# Substitutions in a 68-residue minibinder against the DNA polymerase V autoproteolytic subunit

Phe95 of the target is the most distinctive residue of this site: a large aromatic side chain on a strand, next to two acidic neighbours, Asp93 and Glu94. The target is the autoproteolytic subunit of the bacterial translesion, error-prone DNA polymerase V, a protein that cleaves itself during the response to DNA damage. Every structure and every outcome below is computed by a prediction model, and none has been tested at the bench.

Target sequence: MRHPVPLTIDRPVLVSAVLVRVPAGFPSPAQDSFDDGRIDLNEVLIRDVTSTYAFRVTGDSMEGAGIYHGDEILVDRSITPKHGDVVIAVYDDEFTVKRLHVHDHGVVLHAENPAYPDITIPSMTQLQVWGVVTYSIHHVHSRKLH

Starting binder sequence: MRIDVYLRASDTIELFRRLKEAGADAVVIPEAGVKIPEIEVTIIILNPERDLPIVERILAEIEREANQ

A model of the two together, with the target as the first chain:
């Protein structure tokens, strides 16, 4: 690969560091280390561009982890998954977002929503942990203004 | 350029891999959490004059292989 694939947005998004000063009681020269108070979100969110991917979440099984329907999640394939990580897994040829619980005798995919039961993996051959979820980008404002 | 296709998760993984090998400048954003055989996969092609033919060829290959 000669060029990494952009992850969540076609272009870097520069955000004013004015958001960093809220509450306004603590502005300081140290916060001015950002260029005129602007932040490149790609630099904040992405450790390794070549290993980071974006997925769109459908459903509400992970709301207890702050991951909601319609969110974009960032997934890093360079992280070795371990017990307690939120992962994208492939099970029964479906992408699923769950918390990984690793036990001596198998693996449980745990939903962070009490309405959903744990998924016990009866055969390790049916599970592929594809990547570790590092961020969720939640849409708090509707983009539909018309 | 944005296109939306419907793929199984396994075919989406092949799409990620083959686009990377081909050096196509494309962002692939699949759905996760859908309990149906094929999911919506959004493909944003950043340089469509160069890369649209590459993306189309890879998708056709994957579709052909899935119908075996």

Around Phe95, the target offers further aromatic surface from Tyr53, Phe55 and Trp130, and a strand running through Arg56 to Thr58. In the starting design, the binder's first helix lies over the aromatic side chains, with Ala9, Thr12 and Ile13 against Phe95 and Phe16 reaching Tyr53, Phe55 and Trp130. At the head of that helix, Arg8 and Ser10 engage Asp93. The binder's second strand runs beside the target's, where Pro30 and Ala32 form backbone-to-backbone hydrogen bonds. On the third strand, Glu40 pairs with Arg56 through opposite charges. Each mutant below carries one substitution and is compared with the best design so far.

## Phe16 to Asp

Phe16 sits on the binder's first helix, where its ring packs against Tyr53, Phe55 and Trp130 of the target. The substitution replaces this ring with a short, negatively charged side chain. Following Phe16 to Asp, this binder is predicted to bind the target more weakly, so the starting design remains the best design so far. Asp16 keeps contact with Tyr53 alone, adding a hydrogen bond to it, while the binder's Lys20 also comes to rest on Tyr53. The likely reason is that a small charged group cannot replace a large nonpolar one among aromatic side chains.

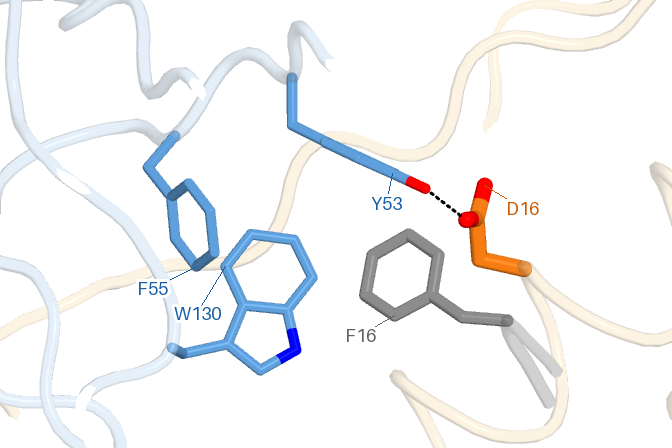
Close-up of Phe16 to Asp, with the old side chain in gray, the new one in orange, and the target's Tyr53, Phe55 and Trp130 in blue. These views use one predicted model apiece and draw its polar contacts as dashes; a bond that most other predictions lack is treated as absent in the text.

## Arg8 to Gln

Arg8 lies in the loop just before the first helix and forms a salt bridge with the target's Asp93, against which it also packs. Glutamine is polar but carries no charge. The Arg8 to Gln variant shows poorer predicted binding, and the best design so far is unchanged. Gln8 has only marginal contact with Asp93. The loss of a positive charge facing an acidic residue is a plausible cause, since a neutral side chain cannot form the salt bridge.

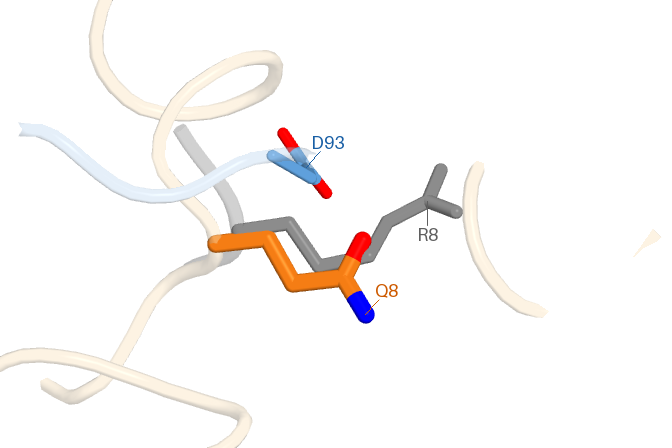
Close-up of Arg8 to Gln, with the target's Asp93.

## Val27 to Ala

Val27 is on the binder's second strand, at a point where it makes no steady contact with the target. The substitution trims it to a smaller nonpolar side chain. Assuming the binder acquires Ala27, the complex with the target is predicted to be about as stable as before, and the substitution is not carried forward. Ala27 now rests against the target's Pro6. This small new contact seems to count for little, which fits a position at the margin of the interface.

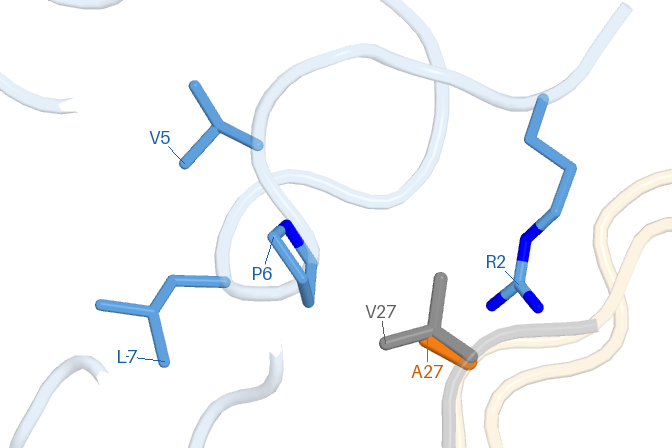
Close-up of Val27 to Ala, with the target's Arg2, Val5, Pro6 and Leu7.

## Lys20 to Leu

Lys20 is near the far end of the first helix and only grazes the target's Thr50. Leucine exchanges its positive charge for a purely nonpolar side chain. Following Lys20 to Leu, this binder is expected to bind the target about as strongly as before, and the best design so far keeps Lys20. Leu20 has no steady contact with the target. Because the lysine contributes so little contact in this pose, there is probably little to lose.

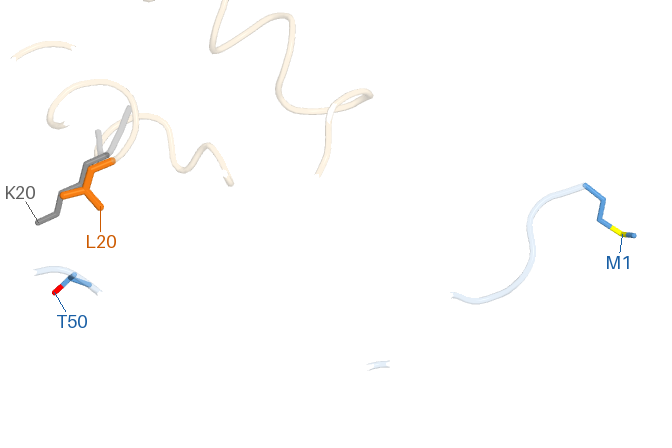
Close-up of Lys20 to Leu, with the target's Met1 and Thr50.

## Thr12 to Glu

Thr12 lies on the first helix, with its compact side chain against the target's Phe95. Glutamate is longer and negatively charged. The Thr12 to Glu variant shows much poorer predicted binding, and the best design so far retains Thr12. The model finds no arrangement of this complex that it trusts, so no new contacts can be described. The larger side chain may simply not fit in the space that threonine occupies against Phe95.

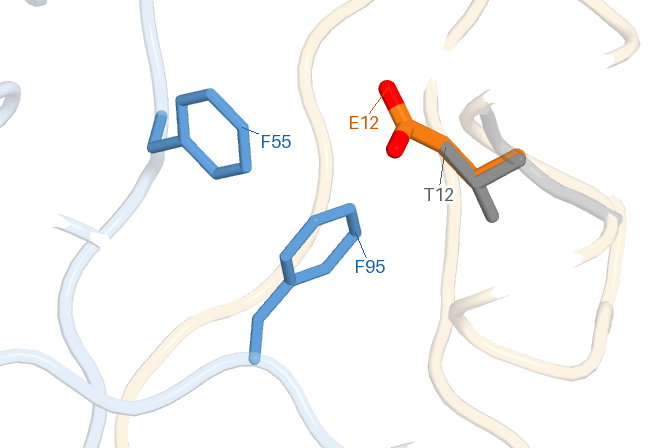
Close-up of Thr12 to Glu, with the mutant laid onto the earlier design's pose and the target's Phe55 and Phe95 shown.

## Glu31 to Trp

Glu31, on the second strand, lies at the edge of the contact, brushing the target's Phe55, Arg56, Thr58 and Phe95. The substitution introduces the largest of the natural side chains in place of a charged one. Assuming the binder acquires Trp31, the complex with the target is predicted to be far less stable, and the substitution is dropped. The predicted pose is too uncertain to assign contacts to the tryptophan. Its bulk, placed within a strand that runs close to the target, is a possible cause.

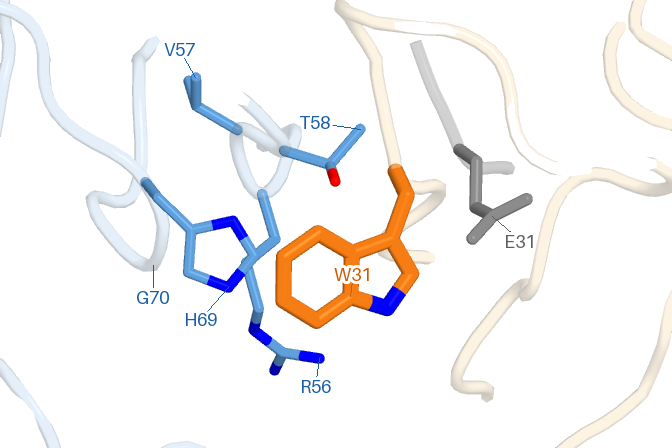
Close-up of Glu31 to Trp, with the target's Arg56, Val57, Thr58, His69 and Gly70.

## Ala32 to Pro

Ala32 is central to the second strand. Its side chain packs on the target's Phe55, and its backbone forms hydrogen bonds with the backbone of Arg56 and Thr58. Following Ala32 to Pro, this binder is predicted to bind the target much more weakly, and Ala32 stays. No reliable pose emerges, so the fate of the individual contacts is unknown. Proline lacks the backbone N–H group that other residues have for hydrogen bonding, which probably makes it a poor fit at a position that pairs through its backbone.

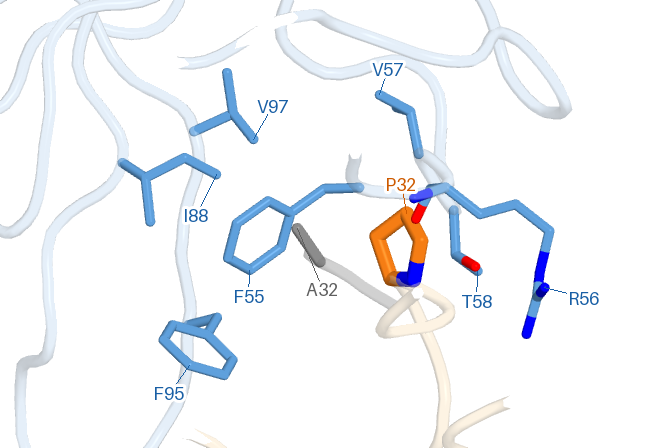
Close-up of Ala32 to Pro, with the mutant laid onto the earlier design's pose and the target's Phe55, Arg56, Val57, Thr58, Ile88, Phe95 and Val97 shown.

## Ser10 to Arg

Ser10 begins the first helix and holds the target's Asp93 with two hydrogen bonds, one from its backbone and one from its side chain. Arginine is much longer and positively charged. The Ser10 to Arg variant shows essentially unchanged predicted binding, so the best design so far keeps Ser10. Arg10 forms a salt bridge with Asp93, while the binder's Arg8 loses its own. One positive partner for Asp93 appears to take over from another, which may explain the lack of net change.

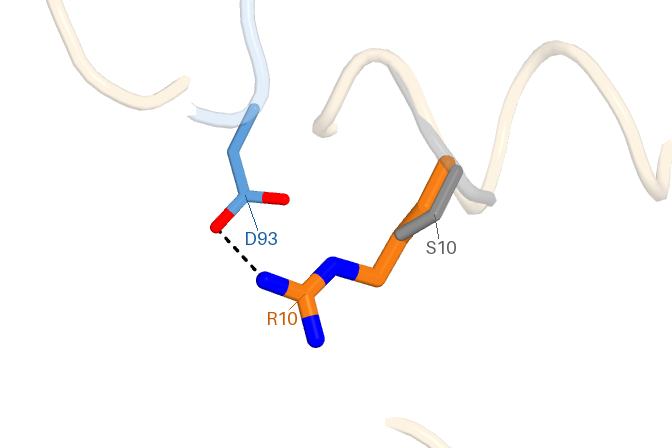
Close-up of Ser10 to Arg, with the target's Asp93.

## Gly33 to Gln

Gly33 lies in the loop after the second strand, with no side chain, and its backbone is hydrogen-bonded to the backbone of the target's Phe95. Glutamine adds a long polar side chain here. Assuming the binder acquires Gln33, the complex with the target is predicted to be less stable, and Gly33 is retained. The backbone bond to Phe95 persists, and Gln33 gains hydrogen bonds to Thr58, Ser61, Thr96 and the backbone of Val97, as well as packing on Thr96 and Val97. Elsewhere, Ala32 gains a backbone hydrogen bond to Thr58, and Arg8 loses its salt bridge with Asp93. This longer list of contacts does not explain the poorer prediction.

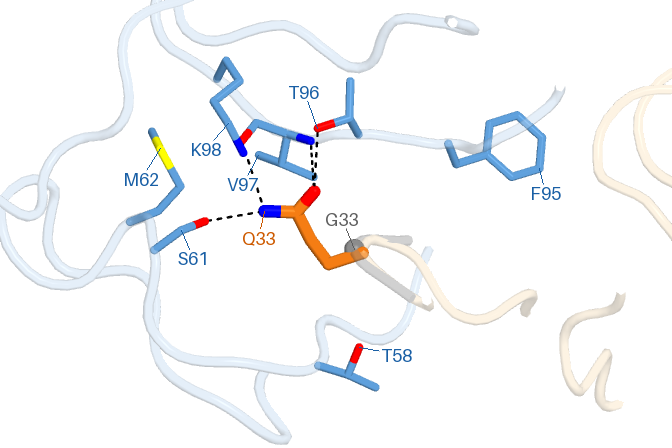
Close-up of Gly33 to Gln, with the target's Thr58, Ser61, Met62, Phe95, Thr96, Val97 and Lys98.

## Ile36 to Ala

Ile36 is in the loop leading to the third strand and has only slight contact with the target's Glu94. Alanine is also nonpolar but much smaller. Following Ile36 to Ala, this binder is predicted to bind the target more strongly, and the mutant becomes the best design so far. Ala36 touches Glu94 as lightly as isoleucine does. The binder shifts in its pose, and Arg8 loses its salt bridge with Asp93. None of these contacts accounts for the gain, so its cause remains open.

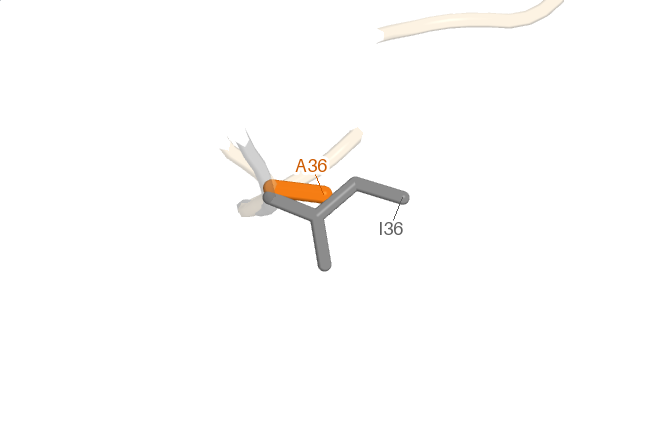
Close-up of Ile36 to Ala, with the old binder laid onto the new pose and no target residue close enough to be drawn.

## Thr12 to Phe

This mutant returns to Thr12 on the first helix, now in the design carrying Ala36. Threonine still packs on the target's Phe95, and the substitution offers that ring another aromatic one. The Thr12 to Phe variant shows much poorer predicted binding, and Thr12 is kept. As with glutamate at this position, the model settles on no trustworthy pose. Glutamate is charged and phenylalanine is not, yet both are larger than threonine, so limited space is the explanation that suits both.

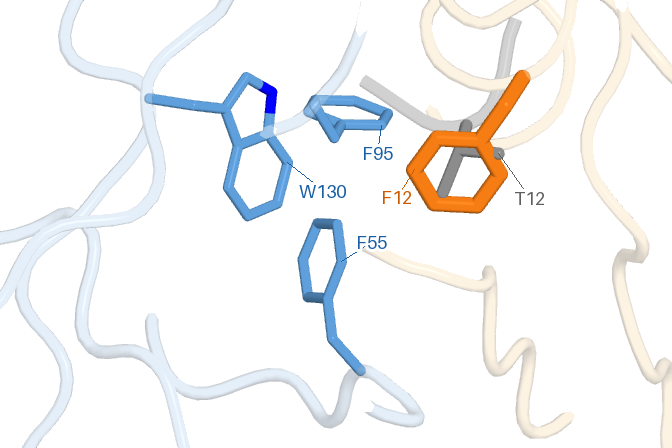
Close-up of Thr12 to Phe, with the target's Phe55, Phe95 and Trp130.

## Ala32 to Val

Ala32 again packs on the target's Phe55 and pairs through its backbone with Arg56 and Thr58. Valine is a larger nonpolar residue with a normal backbone. Assuming the binder acquires Val32, the complex with the target is predicted to be more stable, and this mutant becomes the best design so far. Both backbone pairings remain, a further backbone hydrogen bond to Thr58 appears, and the side chain now reaches Phe55, Val57, Ile88, Phe95, Thr96 and Val97. The pose shifts as well: Arg8 recovers its salt bridge with Asp93, Ala9 gains a backbone pairing with Asp93, and Glu31 packs on Thr58. In exchange, Phe16 leaves Phe55, Pro30 leaves Phe95, and Gly33 loses its backbone bond to Phe95. The wider nonpolar contact made by valine is a reasonable explanation.

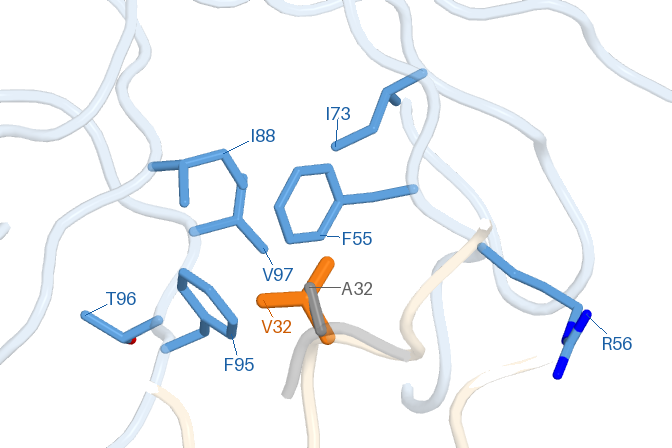
Close-up of Ala32 to Val, with the target's Phe55, Arg56, Ile73, Ile88, Phe95, Thr96 and Val97.

## Val27 to Arg

Val27, on the second strand, still has no steady contact with the target. Arginine makes the position long and positively charged. Following Val27 to Arg, this binder is predicted to bind the target about as strongly as before, and the best design so far keeps Val27. Arg27 finds no steady partner on the target either. Nearby, Glu31 gains a hydrogen bond to Thr58 while Val32 loses one made by its backbone to the same residue. The side chain probably lies too far outside the interface to matter much.

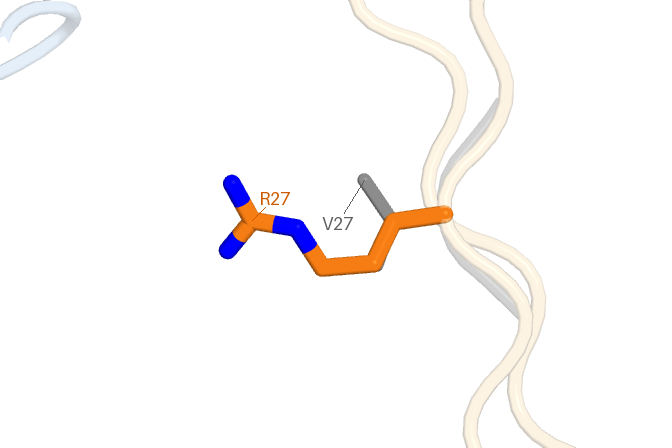
Close-up of Val27 to Arg, with no target residue close enough to be drawn.

## Ile13 to Val

Ile13 sits on the first helix and packs against the target's Phe95 and Trp130. Valine is also branched and nonpolar, but one carbon smaller. The Ile13 to Val variant shows poorer predicted binding, and Ile13 stays in the best design so far. Val13 still touches both aromatic residues. Around it, Phe16 regains Phe55 and Pro30 regains Phe95, whereas Ala9 loses its backbone pairing with Asp93, Glu31 its packing on Thr58, and Val32 its extra backbone hydrogen bond to Thr58. The smaller side chain may fill the space beside the two rings less completely.

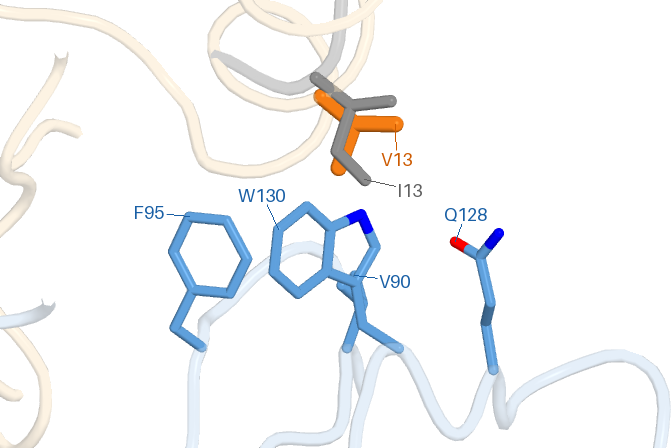
Close-up of Ile13 to Val, with the target's Val90, Phe95, Gln128 and Trp130.

## Lys20 to Arg

In the current pose, Lys20 on the first helix forms a hydrogen bond to the backbone of the target's Thr50. Arginine keeps the positive charge and offers more hydrogen-bonding capacity. Assuming the binder acquires Arg20, the complex with the target is expected to be about as stable as before, and Lys20 is retained. Arg20 keeps the bond to the Thr50 backbone, packs on Thr50 and adds a hydrogen bond to Tyr53. These extra polar contacts bring no predicted benefit, perhaps because they lie at the edge of the site.

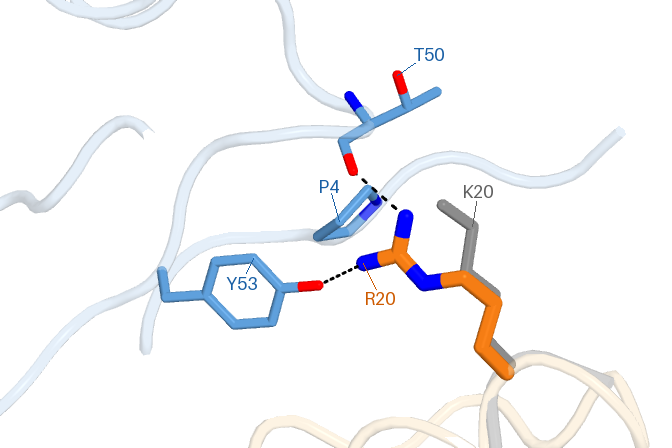
Close-up of Lys20 to Arg, with the target's Pro4, Thr50 and Tyr53.

## Val34 to Tyr

Val34 is in the loop after the second strand, where its backbone forms a hydrogen bond to the target's Thr58 and its side chain packs on the same residue. Tyrosine is larger and aromatic. Following Val34 to Tyr, this binder is predicted to bind the target more strongly, and the mutant becomes the best design so far. Tyr34 keeps both contacts with Thr58 and extends its packing to Gly59 and His69. The broad ring probably covers target surface that valine is too short to reach.

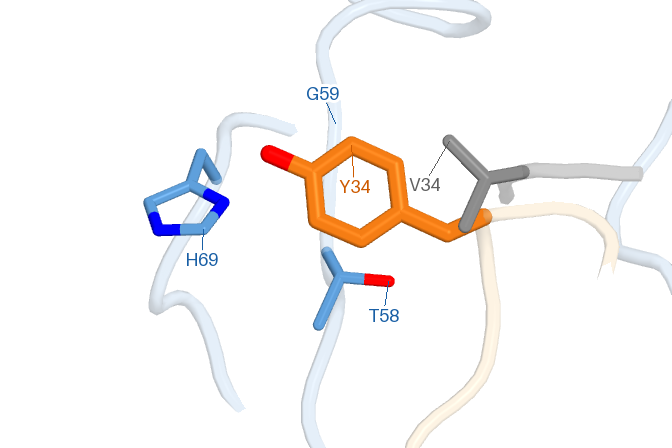
Close-up of Val34 to Tyr, with the target's Thr58, Gly59 and His69.

## Ala9 to Tyr

Ala9, at the start of the first helix, fits closely against the target's Asp93, Glu94 and Phe95. The substitution places a large aromatic ring in this position. The Ala9 to Tyr variant shows poorer predicted binding, and Ala9 is kept. Tyr9 holds the earlier contacts and adds Val90, and the binder's Lys35 forms a salt bridge with Asp92. The pose shifts, however, and both the Arg8 salt bridge and the Ser10 hydrogen bonds to Asp93 disappear. The bulky ring may push the start of the helix away from its favourable position.

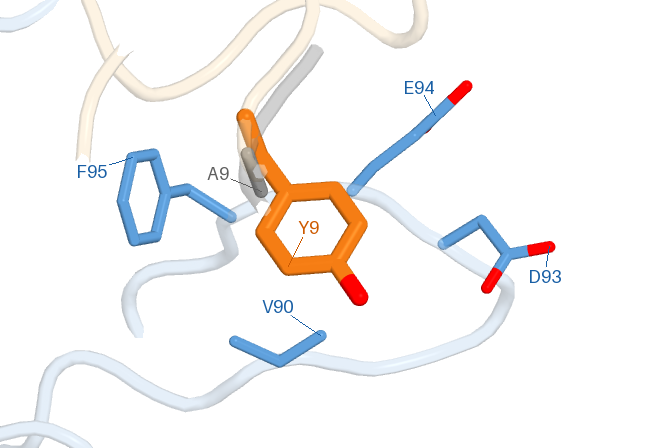
Close-up of Ala9 to Tyr, with the target's Val90, Asp93, Glu94 and Phe95.

## Ser10 to Asp

Ser10 still holds the target's Asp93 with its backbone and side-chain hydrogen bonds. Aspartate is similar in size but negatively charged. Assuming the binder acquires Asp10, the complex with the target is predicted to be less stable, and Ser10 remains. Asp10 has no steady contact with the target, Arg8 loses its salt bridge with Asp93, and Ala9 no longer packs on that residue. Repulsion between two negative charges is the likely reason, and it agrees with the tolerance for arginine at this position.

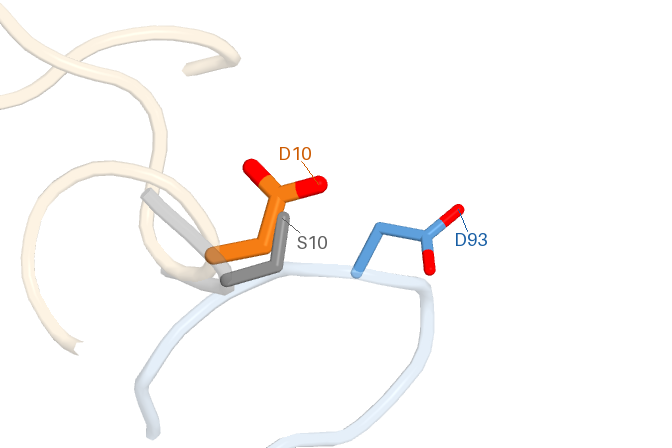
Close-up of Ser10 to Asp, with the target's Asp93.

## Pro30 to Leu

Pro30, on the second strand, packs on the target's Phe55 and shares a backbone-to-backbone hydrogen bond with Arg56. Leucine is also nonpolar, but its backbone is more flexible. Following Pro30 to Leu, this binder is predicted to bind the target much more weakly, and the best design so far keeps Pro30. No dependable pose is found, so the contacts cannot show what fails. Loss of proline's rigidity is one possibility.

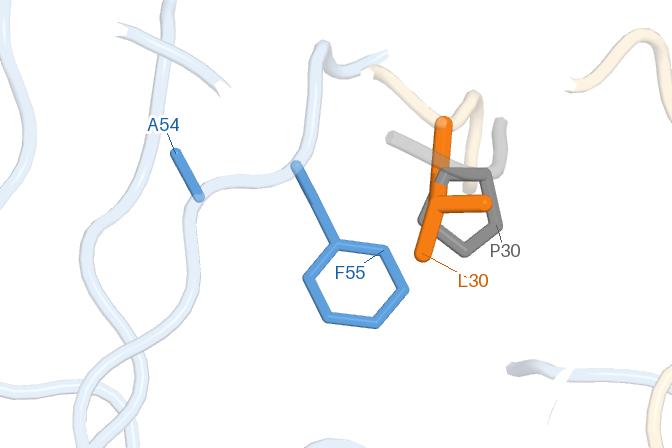
Close-up of Pro30 to Leu, with the target's Ala54 and Phe55.

## The final design

The overall best is the mutant that combines Ala36, Val32 and Tyr34, and it is predicted to bind far more strongly than the starting design. The model is confident in its interface.

Final binder sequence: MRIDVYLRASDTIELFRRLKEAGADAVVIPEVGYKAPEIEVTIIILNPERDLPIVERILAEIEREANQ

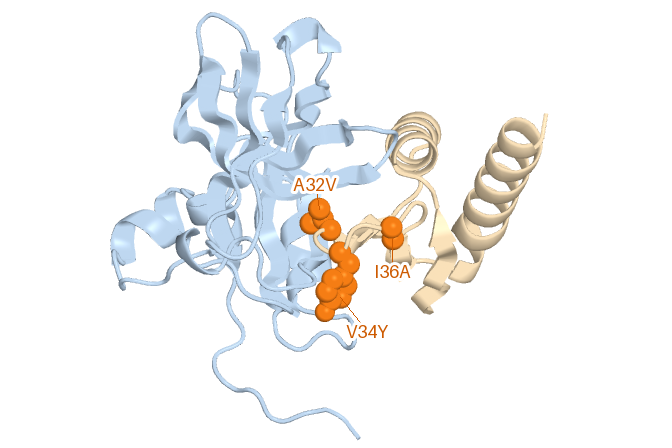
The whole final complex, with the target in pale blue, the binder in pale orange, and the side chains that differ from the starting design as orange spheres.

## What this target wants from a binder

The predictions favor a helix that covers the target's aromatic side chains with nonpolar residues of well-matched size. Position 13 favors isoleucine over the slightly smaller valine, against Phe95 and Trp130. Position 16 favors a large aromatic residue over aspartate, against Tyr53 and Trp130. Positions 9 and 12 call for small side chains: tyrosine at 9 weakens the prediction, and both glutamate and phenylalanine at 12 leave no reliable pose.

Asp93 favors positive or hydrogen-bonding partners. Arginine suits position 8 better than glutamine, and position 10 accepts serine or arginine but not aspartate. The salt bridge from Arg8 is not decisive on its own, since it is absent when Ala36 improves the prediction.

Along the strand from Arg56 to Thr58, the binder needs its backbone free to pair. Position 32 favors valine, which is nonpolar and larger than alanine, and proline there is best avoided. Position 30 favors proline over leucine, though the reason is unclear. Tryptophan at 31 is also to be avoided, as is glutamine at 33, where added hydrogen bonds come with a poorer prediction. Just beyond the strand, position 34 favors a broad aromatic ring over Thr58, Gly59 and His69.

Positions 20 and 27 tolerate quite different side chains and offer little leverage in the substitutions examined. Alanine is preferred to isoleucine at position 36, for reasons the contacts do not reveal. Overall, the predictions favor close nonpolar fit and intact strand pairing over simply adding contacts.